User: The target is endoribonuclease YoeB from Selenomonas.

Target sequence: MKVDNIVFTPESKSDLEYWRSIQAWKTMDRIKALIQDTVQNGYGGIGKPEPLKEKRFQGSWSKRINKEHRLIFRIRNNTLEIVSCRTHYGR

Starting nanobody, numbered sequentially: QVQLVETGGGLVQPGGSLRLSCTASGFFYISIKETWYRQAPGKQRELVAVIRFSGGSTNYTDSVRGRFTISRDNTKNMVYLQMNSLKPEDTAVYYCNVNPEGSWGQGTQVTVSS

Computed backbone of the complex, before any changes:
């Protein structure tokens, strides 16, 4: 699986802005590392990757940012789509 | 927004060498593919070299293959273009880019003349 492009959904962009606004630099570094690892390793690699089974996440996987938060993503047509990088309450 | 700065250009004699550098910055910069392009006066901008983060693979346009080497220093977020055996037809402004839709920097002038 080869990743040639990354796109961020509006939700994931909002999540990144949230982390920036509270100066959560360690969290942002972890998110960056997970994304870079995913470019290289796809659905494998670090962060305990798991497929998501709910229909609203069809085709998506998660990787652990920390205890509370997950990176949700999917890969289609050589594009890595970042769906979310902050776990919202009530999941 | 990712900001790109190209450096390392100059005037060099045919057969000489130059090393170009590309520095990328931004609050959330992720590198996936870096490309060097060049544009000679009156010509369209053309692809020169590509390096991909995944697998580190490289590719070159035919006219520079074997003479130019693209490389990446992940610890410094730097991309380089080593240019050897330079020819007058290599004269152009050289630009780096980090995605097909990315911003263009000012470029760096390379002039190969005797």

Reply: All structures and binding effects here are computed by a model rather than measured.

User: Binder F27 touches target R20 and M28, F28 sits against target F8, L16, M28, I31, K32 and I35, and G55 grazes target Q40. Does F27→M + F28→Y + G55→R improve complementarity?

Reply: No, predicted binding is about unchanged, so the starting design remains the reference. The pose shifts: M27 keeps target R20, Y28 moves to target W25 and D29, and R55 finds no steady partner. Binder R52 loses its salt bridge to target D4 while E101 gains one to target R20, so gains may offset losses.

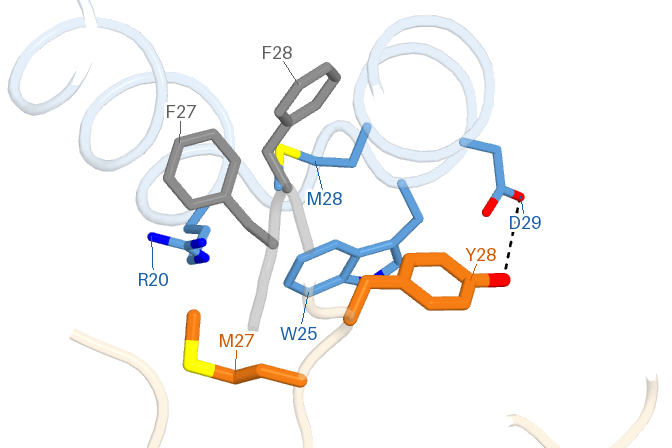
F28→Y and F27→M near target R20, W25, M28 and D29, with the old binder overlaid on the new pose, old side chains gray, new ones orange and target residues blue. Here and below, any dashes link polar atoms that lie close in one sampled model; the discussion ignores those that don't recur across predictions.

User: Rate F27→W alone, at that CDR1 contact with target R20 and M28: helps, hurts, or neutral?

Reply: Neutral in the prediction, and it is not kept. The larger ring also reaches target L16 and E17, but binder F28 loses target I35, possibly cancelling the gain.

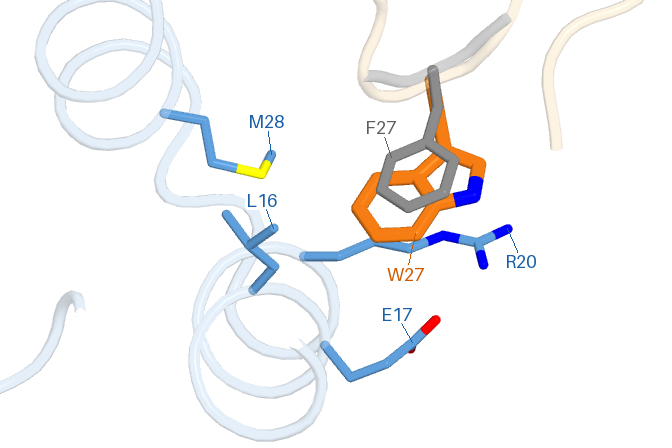
F27→W with target L16, E17, R20 and M28.

User: E101, in CDR3, has no steady target contact. With E101→Q, does binding drop?

Reply: No, predicted binding holds steady, and the reference stands. Binder P100 picks up target F8, but Q101 also lacks a partner, so the charge probably matters little here.

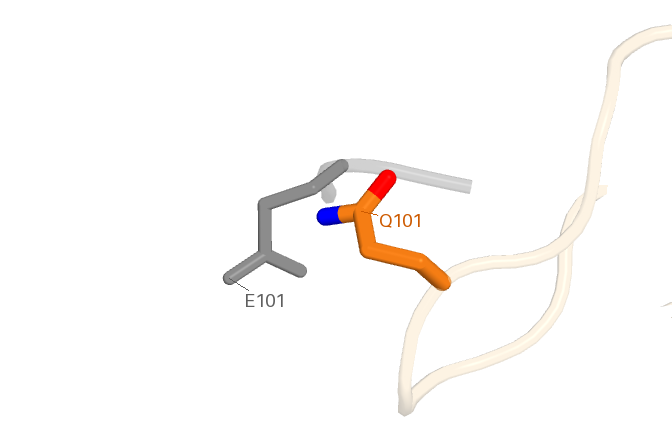
E101→Q, with the old binder overlaid on the new pose and no target residue close enough to draw.

User: Besides F27, CDR1 has Y29 grazing target K32, I30 against target K32 and I35, and I32 against target V3 through I6 and V39. How does F27→R + Y29→F + I30→V + I32→L affect the bound state?

Reply: It is predicted to be destabilised, so the set is dropped. No reliable pose emerges, and the blame cannot be assigned to one substitution.

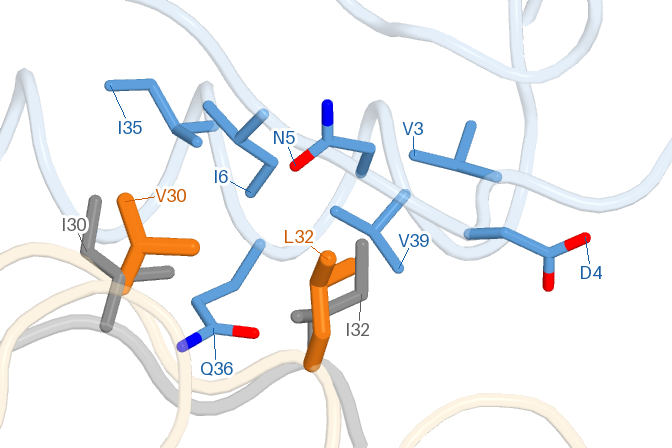
I32→L and I30→V with target V3 through I6, I35, Q36 and V39.

User: S57, in CDR2, has no steady partner. Does S57→E improve the interface?

Reply: Yes, predicted binding improves, and this becomes the reference. E57 forms a salt bridge with target K2, and binder I30 gains target I6. The acid plausibly also eases repulsion between that lysine and nearby binder R52.

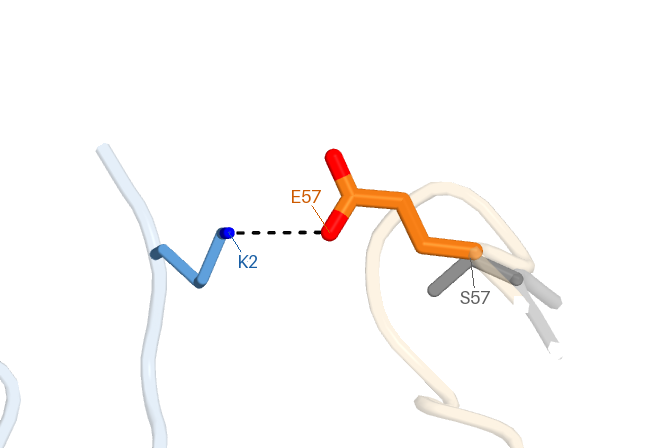
S57→E with target K2.

User: S31 makes a backbone hydrogen bond to target Q36, I32 rests on target V3 through I6 and V39, and R52 touches target K2 and pairs with D4. How do you rate S31→G + I32→L + R52→T?

Reply: It hurts the prediction badly and is discarded. The model cannot place the binder reliably. Removing the salt bridge or loosening CDR1 with glycine might contribute, but neither is isolated.

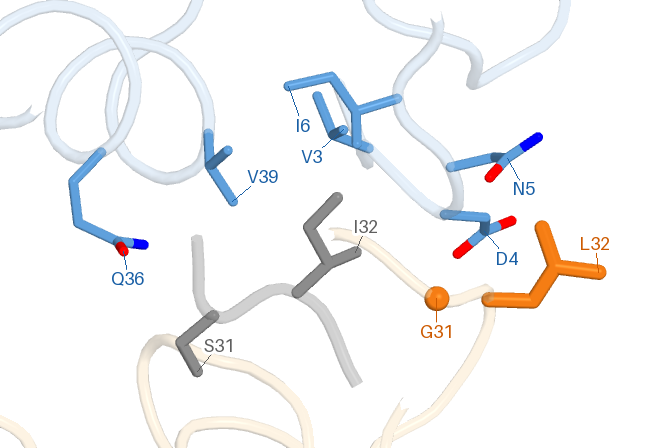
I32→L and S31→G overlaid on the earlier pose, with target V3 through I6, Q36 and V39.

User: Judge I32→L alone, at those same contacts: does binding drop?

Reply: Yes, predicted binding drops sharply, with no dependable pose, so I32 stays. Leucine is similarly hydrophobic but branches farther from the backbone, a shape that may fit poorly with the current neighbours.

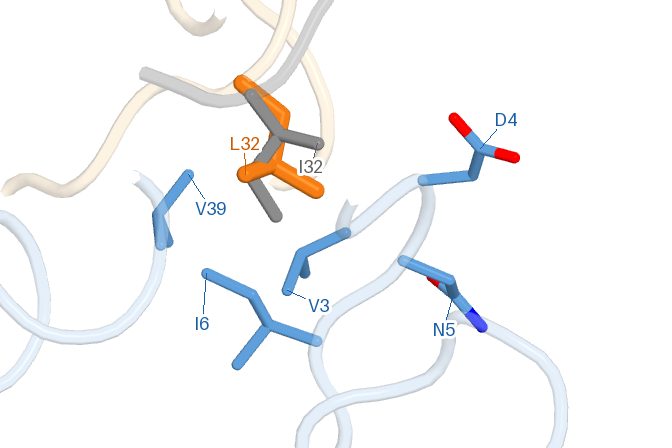
I32→L with target V3 through I6 and V39.

User: F27 now touches target R20, W25 and M28, F28 covers the hydrophobic patch around target F8 and L16, and S54 brushes target V39 and Q40. What does F27→L + F28→R + S54→Y do to the bound state?

Reply: The model strongly destabilises it and finds no trustworthy pose, so the reference stays. Putting charged arginine on that patch is a plausible cause, though untested alone.

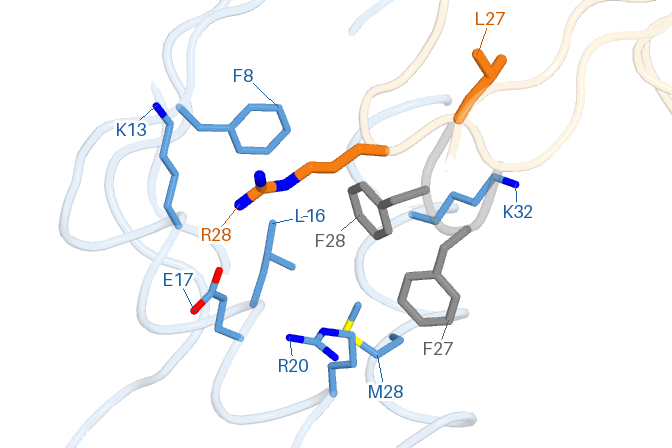
F28→R and F27→L overlaid on the earlier pose, with target F8, L16, R20 and M28.

User: I32 still meets target V3 through I6 and V39, F53 touches target Q36 and V39, and G56 and P100 have no steady contacts. Does I32→L + F53→L + G56→N + P100→D improve complementarity?

Reply: Yes, predicted binding improves, and all four enter the reference. L32 touches target N5, I6 and V39. L53 adds packing and a backbone hydrogen bond with target Q40, which N56 also hydrogen-bonds, while D100 stays free. Binder N77 gains a hydrogen bond to target K32, although S31's bond and R52's salt bridge disappear. Since I32→L scored poorly alone, its effect apparently depends on its companions.

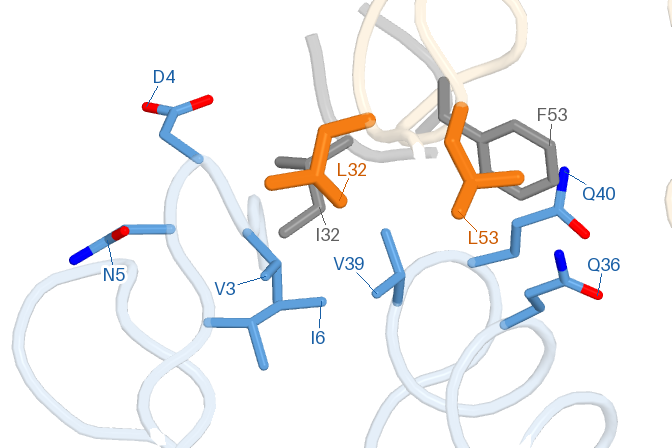
I32→L and F53→L with target V3 through I6, Q36, V39 and Q40.

User: Y29 makes a backbone hydrogen bond to target K32, while S31 and E34 have no steady contacts. Does Y29→F + S31→A + E34→M help or hurt?

Reply: It is predicted to help, giving a new reference. F29 only grazes target K32, and A31 and M34 have no steady partners, so contacts do not explain the gain.

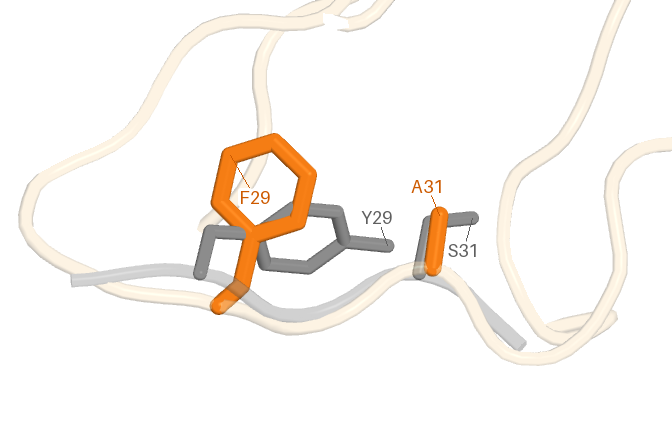
Y29→F and S31→A, with no target residue close enough to draw.

User: L32 touches target N5, I6 and V39, R52 lies near like-charged target K2, and S54 skims target M1 through V3 and V39. Does binding drop with L32→M + R52→K + S54→H?

Reply: Yes, it drops steeply in the model, and the set is rejected. M32 trades target V39 for V3 and D4, K52 has no steady contact, and H54 touches target K2 and hydrogen-bonds to V3's backbone. The pose shifts, taking binder F28 off target F8 and L16, which likely outweighs the new contacts.

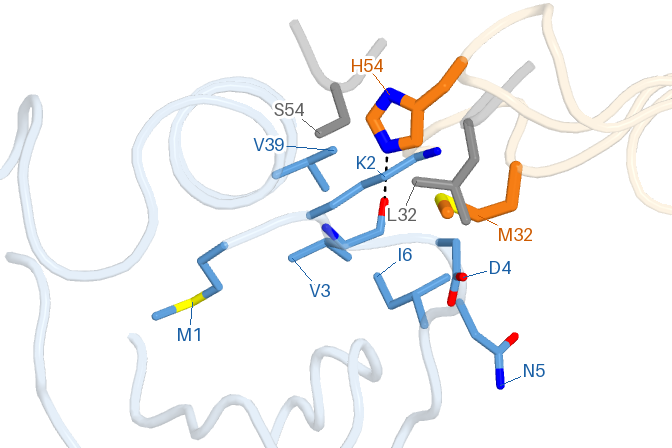
L32→M and S54→H with target M1 through I6 and V39.

User: F29 only grazes target K32. How would you characterise the impact of F29→T?

Reply: The modelled complex is destabilised, so F29 stays. T29 grazes the same residue, and binder R52 regains target D4, but L53 loses target Q40. An aromatic ring here may support the loop's shape.

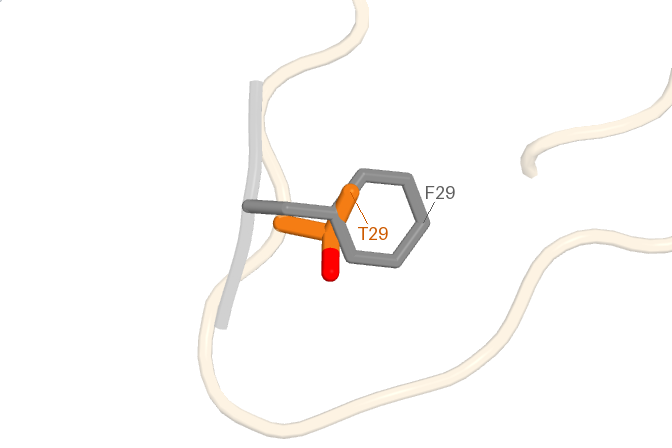
F29→T, with no target residue close enough to draw.

User: L53 lies against target Q36, V39 and Q40, with a backbone hydrogen bond to Q40. Does L53→T improve the fit?

Reply: No, predicted binding worsens greatly, with no reliable pose, and L53 stays. Threonine is probably too short and polar to cover this stretch of helix as leucine or phenylalanine does.

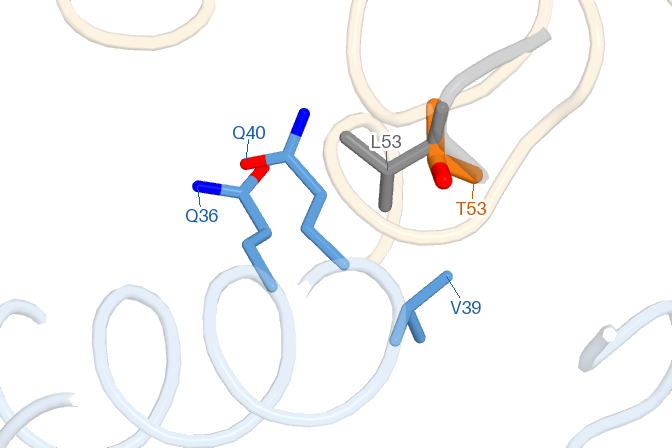
L53→T overlaid on the earlier pose, with target Q36, V39 and Q40.

User: I30 touches target I6, K32, I35 and Q36, while R52, S54 and E57 all lie near target K2. What is your rating of I30→V + R52→I + S54→P + E57→V?

Reply: It hurts heavily in the prediction and is not kept. The pose is uncertain. Proline may distort CDR2, and valine removes the helpful acid at 57, but these effects cannot be separated.

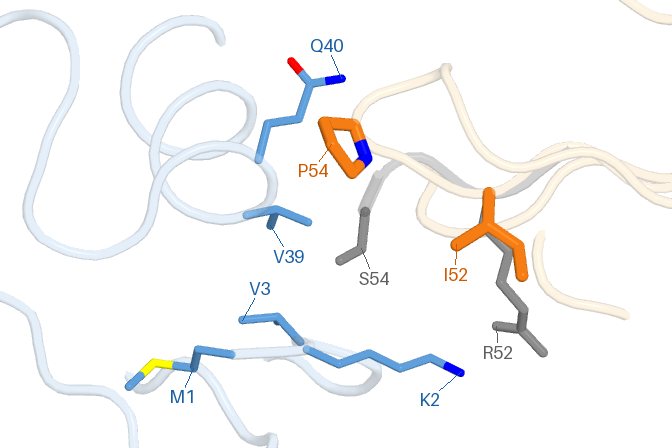
R52→I and S54→P overlaid on the earlier pose, with target M1 through V3, V39 and Q40.

User: L32 meets target N5, I6 and V39, K33 has no steady partner, and N56 now just brushes target Q40. Judge L32→I + K33→F + N56→G: does binding fall?

Reply: Yes, predicted binding falls a long way, so the reference holds. I32 keeps only target I6, and F33 and G56 lack steady contacts. In the shifted pose, binder F28 loses target F8, K32 and I35, and E57 approaches like-charged target D4, both likely costs.

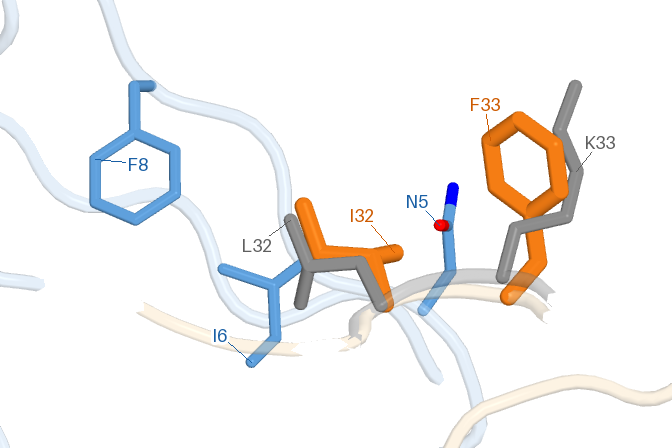
L32→I and K33→F near target N5, I6 and F8, with the old binder overlaid on the new pose.

User: With F28 on the hydrophobic patch, L32 on target N5, I6 and V39, and S54 skimming the target's N-terminus, how does F28→D + L32→M + S54→D affect the bound state?

Reply: It is predicted to be severely destabilised, and the set is discarded. No dependable pose appears. Burying aspartate in place of F28 is probably costly, though the other substitutions may contribute.

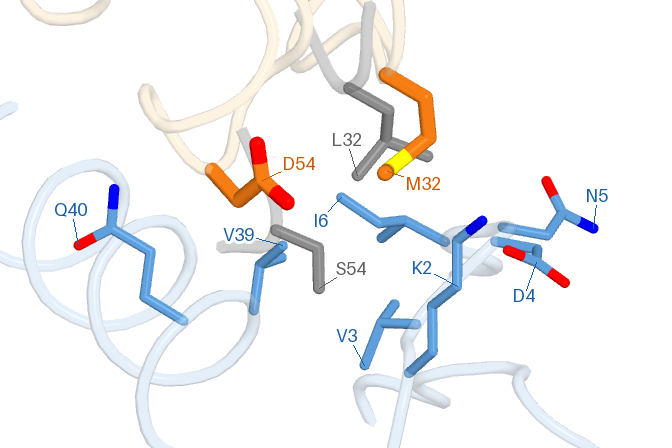
L32→M and S54→D with target K2 through I6, V39 and Q40.

User: L32 has those same contacts, M34 has no steady ones, and N56 brushes target Q40. Does L32→V + M34→E + N56→G improve complementarity?

Reply: No, predicted binding worsens, and the reference stays. V32 touches target D4 and I6 but loses N5 and V39, perhaps for lack of reach, while E34 and G56 have no partners. Binder R52's restored salt bridge with target D4 does not compensate.

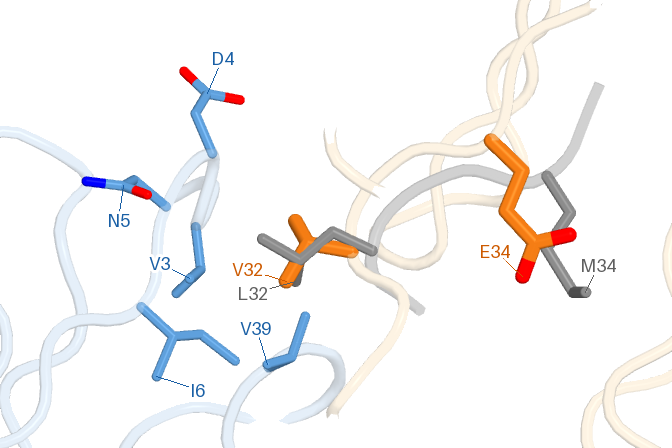
L32→V and M34→E with target V3 through I6 and V39.

User: F28 touches target F8, L16, M28, I31, K32 and I35. How do you rate F28→L?

Reply: It hurts predicted binding greatly, so F28 stays. L28 keeps target L16, M28 and K32 but loses F8, I31 and I35. Hydrophobicity alone seems insufficient to replace the broad ring.

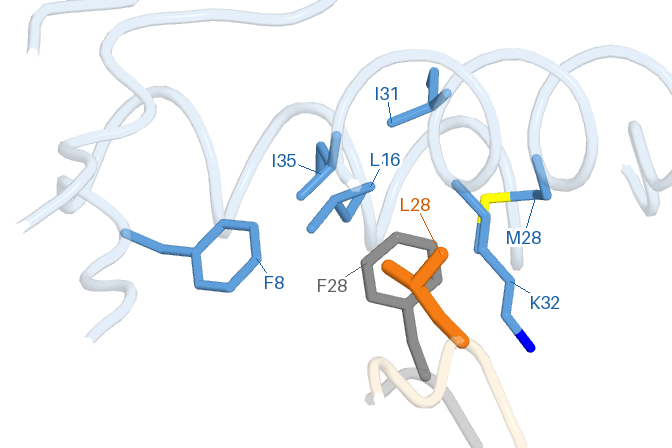
F28→L with target F8, L16, M28, I31, K32 and I35.

User: F27 touches target R20 and M28, F29 grazes target K32, L53 covers target Q36, V39 and Q40, and E57 brushes target K2. Does binding drop with F27→M + F29→Y + L53→R + E57→K?

Reply: Yes, predicted binding plunges, leaving no reliable pose, and the set is dropped. Added positive charge near target K2 and the loss of L53's packing are plausible causes, neither isolated here.

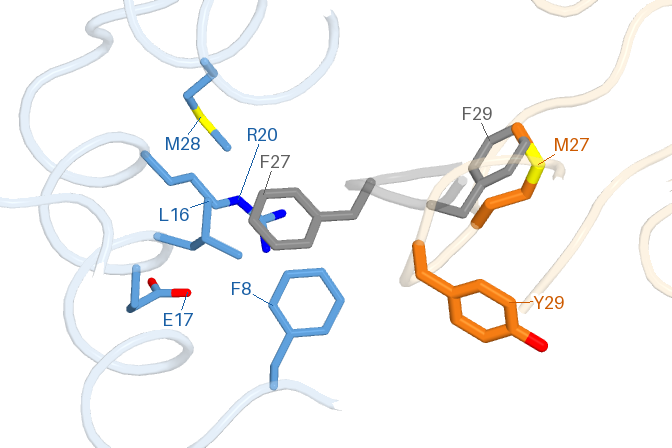
F27→M and F29→Y overlaid on the earlier pose, with target F8, L16, E17, R20 and M28.

User: Which design is best overall, and what does this target want?

Reply: The best carries Y29→F + S31→A + I32→L + E34→M + F53→L + G56→N + S57→E + P100→D, and is predicted to bind far better than the start.

Final sequence: QVQLVETGGGLVQPGGSLRLSCTASGFFFIALKMTWYRQAPGKQRELVAVIRLSGNETNYTDSVRGRFTISRDNTKNMVYLQMNSLKPEDTAVYYCNVNDEGSWGQGTQVTVSS

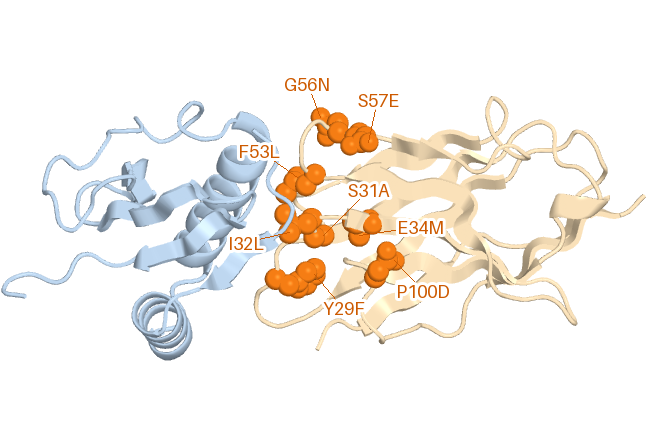
The final complex, with the target pale blue, the binder pale orange and side chains that differ from the start as orange spheres.

The predictions favor a largely hydrophobic grip from CDR1 and CDR2. Binder F28 supplies an aromatic ring for the patch around target F8, L16, I31 and I35. Beside it, position 27 accepts phenylalanine or tryptophan against target R20 and M28, and I30 meets target I6, K32, I35 and Q36. Binder L32 suits target N5, I6 and V39, but is favored only alongside other substitutions. Position 53 needs a sizeable nonpolar side chain against target Q36, V39 and Q40.

At the edges, the predictions favor glutamate at binder 57 near target K2 and an aromatic residue at 29, while framework N77 hydrogen-bonds to target K32. Binder R52's salt bridge to target D4 appears dispensable. They disfavor shrinking F28 and putting threonine at 29 or 53. Charged residues at 28 or 53 also look risky, although they appear only in combinations.